Scientist: The target is a transcriptional regulator from Enterocloster, possibly a single domain of it: MSEIKRLSVTELKVMYFIWESSKGLDSETIYEYFQQEYAVTTISTILFRIMKKGYLSKVRRGRHKVFLPLVSKEEYCRAIEEQDLKSTYNKIEGLVANFCGKEGLSEEQGEILKKMLREIKDD

The starting design is a 64-residue minibinder: MERLIRLYEVLIEFYGFVALLERMLSEGAGGMTEEQRRQIEEKLAEIEELIPYYRERVEEELAQ

Predicted structure:
């Protein structure tokens, strides 16, 4: 399973606005909303980066271009949360395993830490 | 509401990870190598960046 690509803070702000529409959001509405905060070329770059990460598609509906989410807000957020927790858990598990018994913690202390780690995840 | 509950659960887990790492530093100080200490501190720093990210997600959900 490929690693989930994280949206930057700026990309997430734009994507949150688009996700408010169940059927995507037309290009003109997106630019009008953000033009007080960003230059037009900056908005275009942000949208392009989101599309390159696979979260957004530009489609034509009549004479308008619409940006359509390819992944729901819930799906994106859940995937990032699970990746962050699993990555962190695995890194800490490795540290506990490598640290116990030989180089700083007794095996008894290591087993206590392993129980703590499992308790955190099970909660 | 369900999303807000999930975000708080994620934060609680990260705070638990911090507590565990701090306990490792405290209990292992005498036998810990410099590299091991640095690795634990690096993970603490990573989590310390994730916590504000998730706190901001909570604030955004509360504002909606």
């Amino acid at each position: 399973m490929s690693e989930i690509k994280r949206l930057s803070v700026t990309e997430l702000k734009v994507m949150y606005f688009i996700w408010e529409s169940s059927k995507g959001l037309d290009s003109e509405t997106i630019y009008e909303y953000f033009q007080q905060e960003y230059a037009v070329t900056t908005i275009s770059t942000i949208l392009f980066r989101i599309m390159k990460k696979g979260y957004l598609s530009k489609v034509r509906r009549g004479r308008h271009k619409v940006f359509l989410p390819l992944v729901s807000k819930e799906e994106y957020c859940r995937a990032i949360e699970e990746q962050d927790l699993k990555s962190t858990y695995n890194k800490i598990e490795g540290l506990v395993a490598n640290f116990c018994g030989k180089e700083g913690l007794s095996e008894e202390q290591g087993e206590i830490l392993k129980k703590m780690l499992r308790e955190i995840k099970d909660d | 509401m369900e999303r807000l509950i999930r975000l708080y659960e994620v934060l609680i887990e990260f705070y638990g990870f911090v507590a565990l790492l701090e306990r490792m530093l405290s209990e292992g100080a005498g036998g810990m190598t410099e590299e091991q200490r640095r690795q634990i501190e690096e993970k603490l720093a990573e989590i310390e960046e994730l916590i504000p990210y998730y706190r901001e997600r909570v604030e955004e959900e509360l504002a909606q």

How does it sit?

Colleague: Its two helices lie against a mostly helical surface. On the first, Val10, Phe14, Phe17, Leu20 and Met24 cover a largely nonpolar strip running from target Leu85 to Phe99 and Leu113, while Arg3 and Arg6 pair with target Glu81. The second runs back alongside, reaching target Lys91, Asp84 and Tyr16. All structures and outcomes here come from computation, with no experimental measurement.

Scientist: What happens with tyrosine in place of the binder's Gly28?

Colleague: The prediction is essentially unchanged. Gly28, on the first helix, only grazes target Gly104 and Leu105. Tyrosine reaches target Phe99, Leu105, Gln109 and Leu113, but binder Arg23 and Met24 lose contact with target Leu113 and Leu95, respectively, which may offset that.

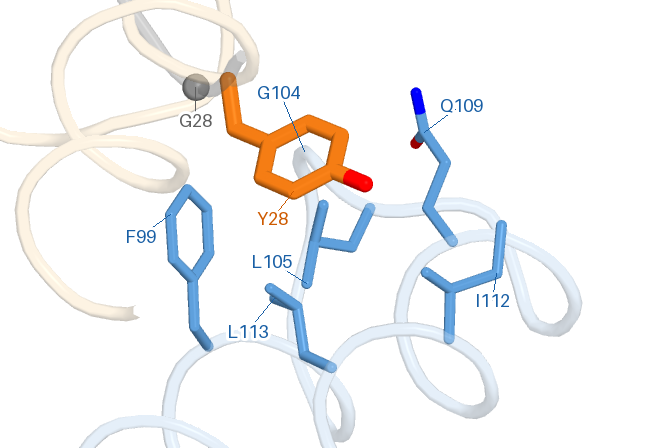
Tyrosine in place of Gly28 near target Phe99, Leu105 and Leu113, with the old residue gray, the new orange and the target's residues blue. Only one of the repeated predictions is pictured each time, with dashes for its possible hydrogen bonds; a bond that most other predictions lack is treated as absent in the text.

Scientist: And asparagine in place of Tyr54, on the second helix?

Colleague: A large predicted loss, and the mutant cannot be placed reliably on the target. Tyr54 rests against target Glu81 and Asp84 and hydrogen-bonds to the latter. Asparagine can form hydrogen bonds too, but probably lacks the reach and the ring's broad surface.

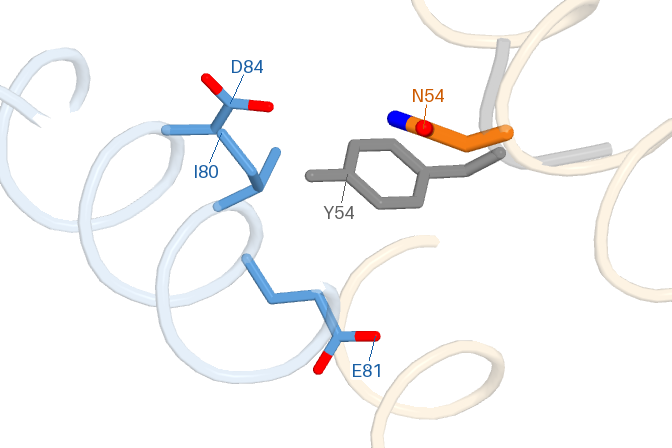
Asparagine in place of Tyr54, overlaid on the parent's pose, with target Ile80, Glu81 and Asp84.

Scientist: What about tryptophan in place of Phe14?

Colleague: That brings a large predicted loss. Both rings touch target Asp84, Leu85 and Thr88, but binder Tyr54 no longer rests against Asp84. The bulkier ring may crowd its neighbour.

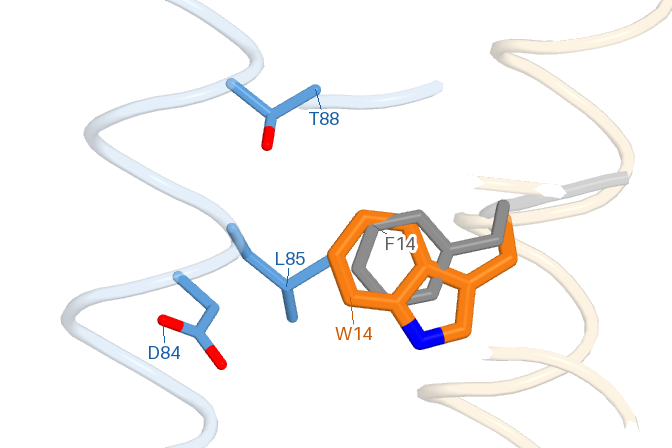
Tryptophan in place of Phe14, beside target Asp84, Leu85 and Thr88.

Scientist: How does glutamine in place of Lys43 fare?

Colleague: It gives a predicted gain, and this mutant becomes the parent sequence, the basis for further changes and comparisons. Lys43, on the second helix, holds its positive charge close to target Lys91. Neutral glutamine keeps that contact, presumably without the repulsion.

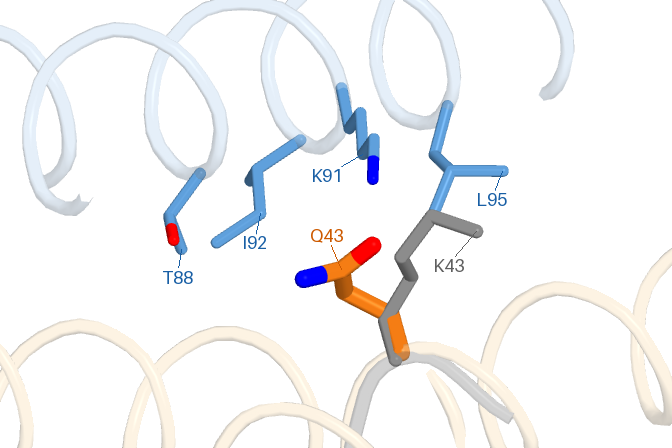
Glutamine in place of Lys43, near target Lys91 and Leu95.

Scientist: Suppose we combine isoleucine in place of Leu20, aspartate in place of Glu42 and alanine in place of Pro52?

Colleague: Together they make a predicted gain, and all three enter the parent sequence. Isoleucine keeps leucine's contacts with target Met116 and Leu117 but trades Leu113 for Ile120, while binder Gln43 picks up target Leu95. Positions 42 and 52 have no lasting target contact before or after, though removing proline could steady the second helix. No single change can be given the credit.

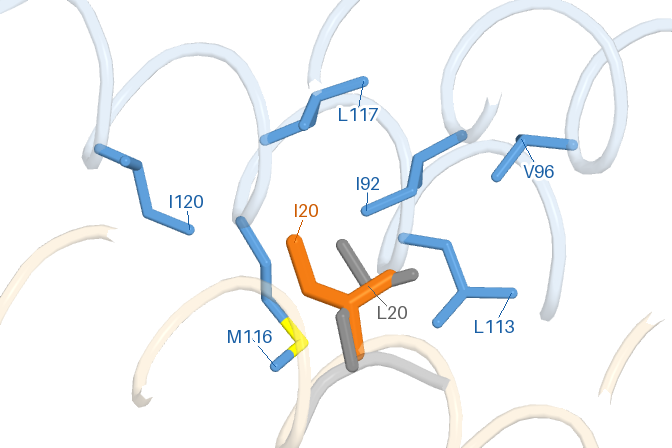
Isoleucine in place of Leu20, among target Leu113, Met116, Leu117 and Ile120.

Scientist: What does tyrosine in place of Phe17 do?

Colleague: The prediction holds level, so phenylalanine stays. Either ring nestles among target Thr88, Tyr89, Ile92, Leu117 and Ile120, and the added hydroxyl finds no evident partner.

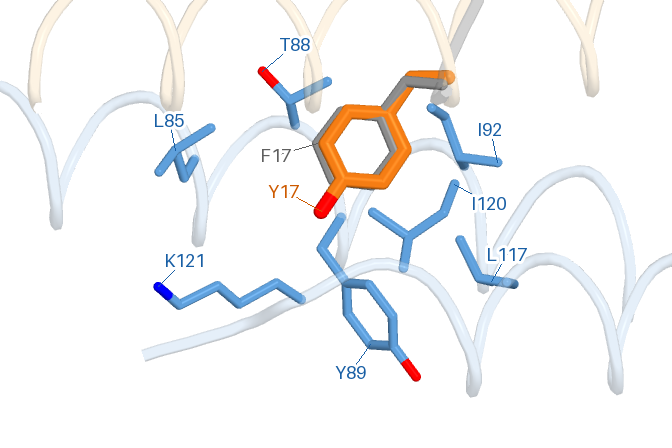
Tyrosine in place of Phe17, with target Tyr89, Ile92, Leu117 and Ile120.

Scientist: Take asparagine in place of Arg3, tyrosine in place of Val10 and methionine in place of Phe17, together.

Colleague: The result is a large predicted loss. Asn3 gives up arginine's contact with target Cys77 and salt bridge to Glu81, and Met17 misses target Leu117. Tyr10 keeps valine's contacts with target Glu81 and Leu85, adding a hydrogen bond to Glu81. Nearby, binder Arg57 leaves target Leu12 for Glu81, and binder Glu60 no longer lies against target Tyr16. This mutant alone cannot show which change is responsible.

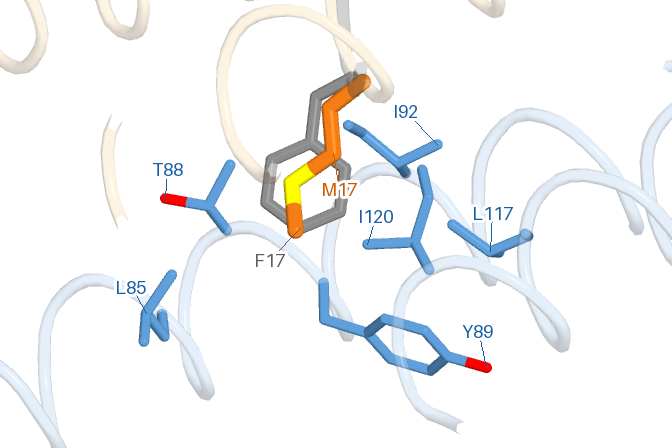
Methionine in place of Phe17, near target Thr88, Tyr89, Ile92 and Ile120.

Scientist: And lysine in place of Arg23?

Colleague: No real difference is predicted. Both lie against target Leu113 and Met116, probably through the nonpolar stalk the two side chains share.

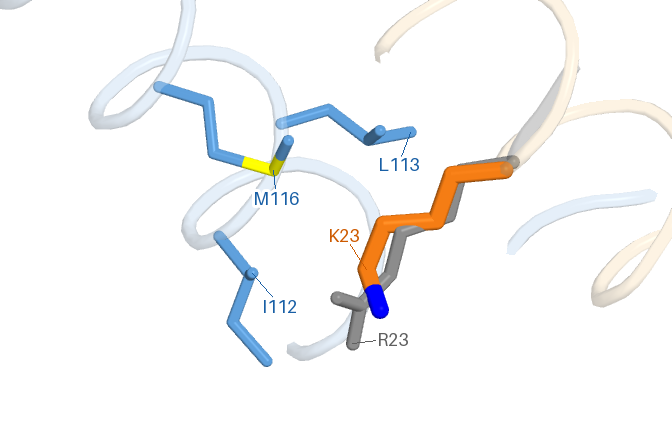
Lysine in place of Arg23, beside target Leu113 and Met116.

Scientist: How about arginine in place of Tyr8?

Colleague: The mutant is predicted to match the parent sequence. Neither residue engages the target consistently from this spot on the first helix.

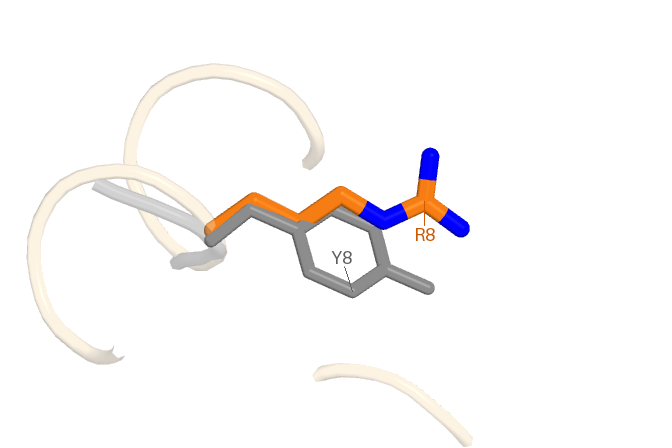
Arginine in place of Tyr8, with no target residue near enough to draw.

Scientist: What of methionine in place of Phe17 by itself?

Colleague: Neither a gain nor a loss is predicted. Methionine lets go of target Leu117 but still meets Thr88, Tyr89, Ile92 and Ile120. A long, flexible nonpolar chain can apparently stand in for the ring.

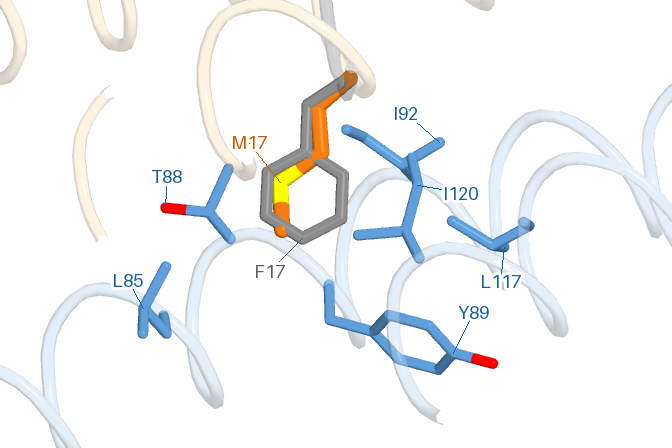
Methionine in place of Phe17 as a lone change, with target Tyr89, Ile92, Leu117 and Ile120.

Scientist: And asparagine in place of Arg3 by itself?

Colleague: The prediction hardly moves. Asparagine leaves target Cys77 and Glu81 and just brushes Glu74, while binder Arg6 gains contact with target Arg78. Since Asn3 and Met17 are each tolerated, suspicion for their triple mutant's loss falls on bulky Tyr10, though the combination could be at fault.

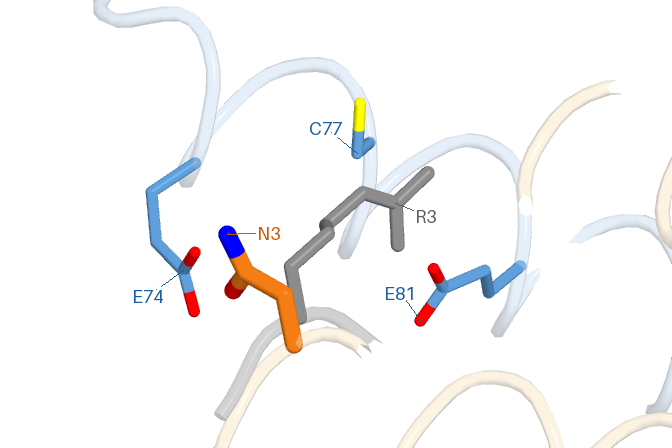
Asparagine in place of Arg3, near target Glu74, Cys77 and Glu81.

Scientist: What follows from tyrosine in place of Ile40?

Colleague: A large predicted loss, with no dependable model of the complex. In the parent sequence, Ile40 on the second helix sits against target Phe99. A bigger ring with a polar tip may not fit there.

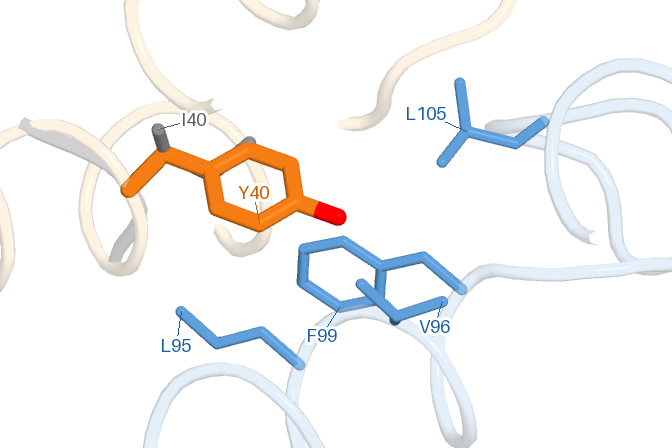
Tyrosine in place of Ile40, overlaid on the parent's pose, with target Leu95, Val96 and Phe99.

Scientist: Consider phenylalanine in place of Gly16, valine in place of Phe17 and methionine in place of Gln36.

Colleague: They add up to a predicted loss. Phe16 rests on target Ile120, which glycine only skims, and Met36 keeps glutamine's contact with target Phe99 while adding Lys102. But Val17 falls short of target Leu117 and Ile120, and binder Arg23 and Glu27 lose target Leu113 and Gln109, respectively. Valine may underfill its site, though its effect isn't isolated.

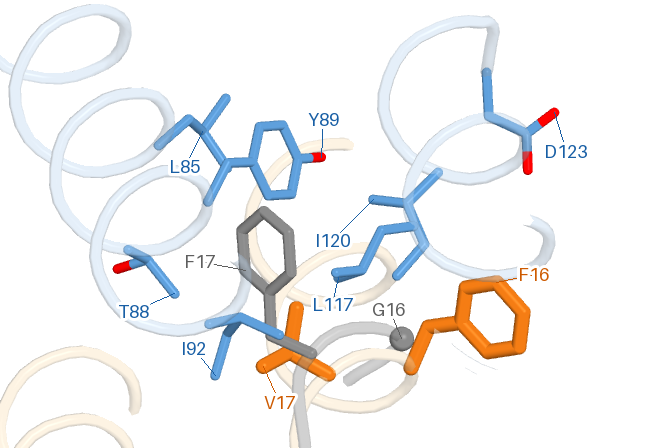
Valine in place of Phe17 and phenylalanine in place of Gly16, near target Tyr89, Ile92 and Ile120.

Scientist: What about methionine in place of Gln43?

Colleague: The predicted outcome is a tie. Both touch target Lys91 and Leu95, which supports the idea that shedding lysine's charge matters more here than polarity does.

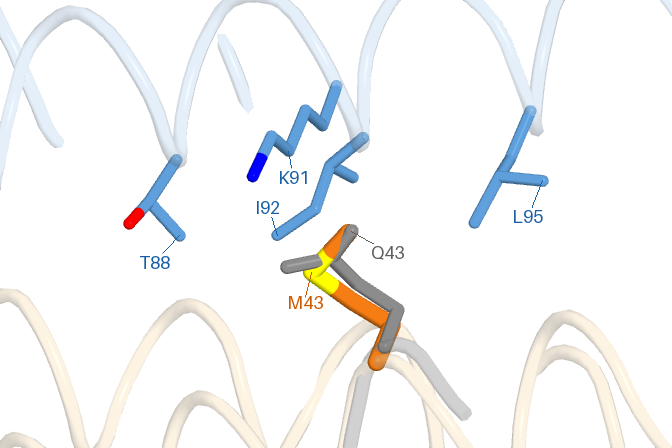
Methionine in place of Gln43, beside target Lys91 and Leu95.

Scientist: How do valine in place of Phe17, tryptophan in place of Ile20 and glutamine in place of Glu46 do together?

Colleague: They come out as a predicted loss. Val17 retains only target Tyr89 and Ile92. Trp20 leaves target Met116, Leu117 and Ile120 for Ile92, Val96 and Leu113, while binder Met24 loses target Leu95 and Val96. At position 46, a salt bridge to target Lys91 becomes a hydrogen bond. Both valine mutants suffer, but each carries other changes.

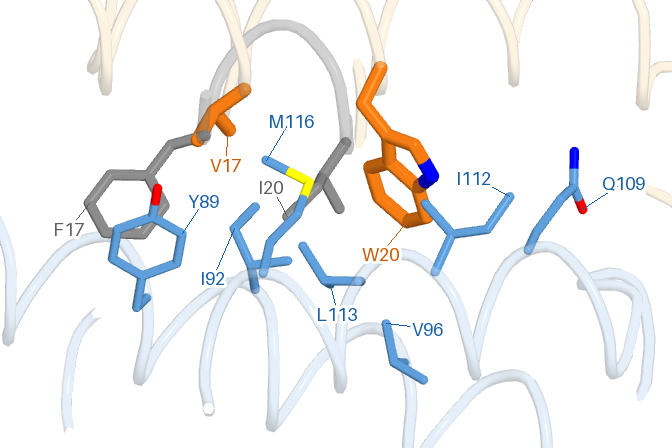
Tryptophan in place of Ile20 and valine in place of Phe17, with target Tyr89, Ile92, Val96 and Leu113.

Scientist: And glutamate in place of Ile40?

Colleague: The predicted loss is large, and the binder's placement becomes uncertain. A charge beside target Phe99 is probably costly to bury. Taken with the tyrosine mutant, this suggests the position needs a compact nonpolar side chain.

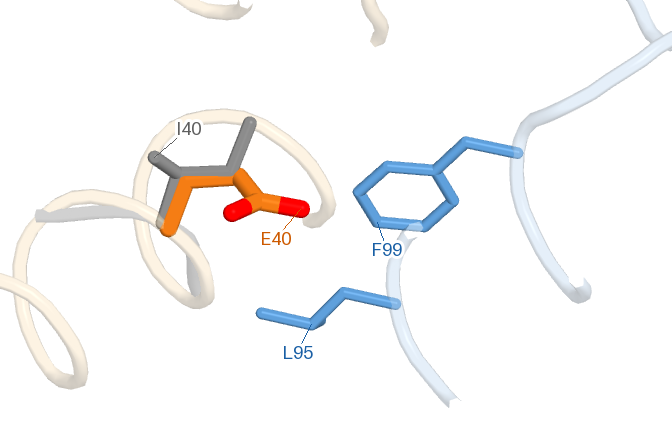
Glutamate in place of Ile40, overlaid on the parent's pose, with target Leu95 and Phe99.

Scientist: What about methionine in place of Arg3, isoleucine in place of Gln39 and tryptophan in place of Glu46?

Colleague: Overall, the prediction stays about even. Met3 trades the salt bridge to target Glu81 for contact with Lys73 and Glu74, keeping Cys77. Ile39 mostly withdraws from target Leu95, and Trp46 abandons the bridge to target Lys91. Binder Arg6 forms a new one with target Glu74, perhaps compensating.

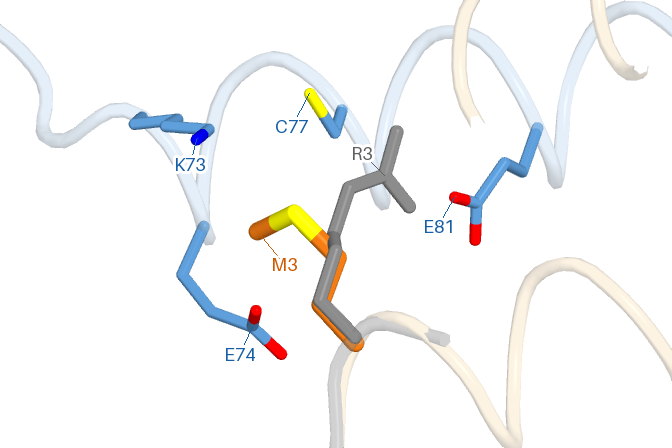
Methionine in place of Arg3, near target Lys73, Glu74, Cys77 and Glu81.

Scientist: Which design comes out best?

Colleague: The one carrying Ile20, Asp42, Gln43 and Ala52, a predicted gain over the start with a confidently modelled interface: MERLIRLYEVLIEFYGFVAILERMLSEGAGGMTEEQRRQIEDQLAEIEELIAYYRERVEEELAQ

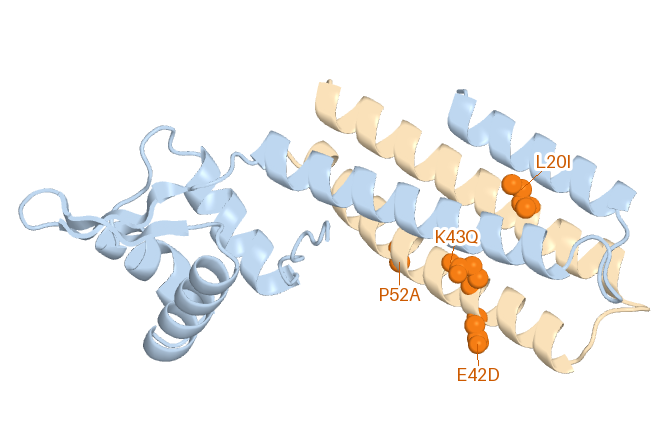
The final complex, with the target pale blue, the binder pale orange and side chains that differ from the start as orange spheres.

Scientist: So what does this target want from a binder?

Colleague: The predictions favor well-fitted nonpolar side chains along the strip: phenylalanine at binder position 14 against target Leu85 and Thr88, a ring or methionine at 17 by target Tyr89 and Ile92, and isoleucine at 40 against target Phe99. The best design also has Ile20 and Met24 covering the strip. Tyr54 should stay beside target Asp84, and position 43 does better uncharged near target Lys91. Positions 3, 8 and 23 tolerate the changes tried.

They disfavor tryptophan at 14, asparagine at 54, and tyrosine or glutamate at 40. Less certainly, they argue against tyrosine at 10 and valine at 17. Extra contacts alone do not ensure a predicted gain, especially when neighbouring residues lose theirs.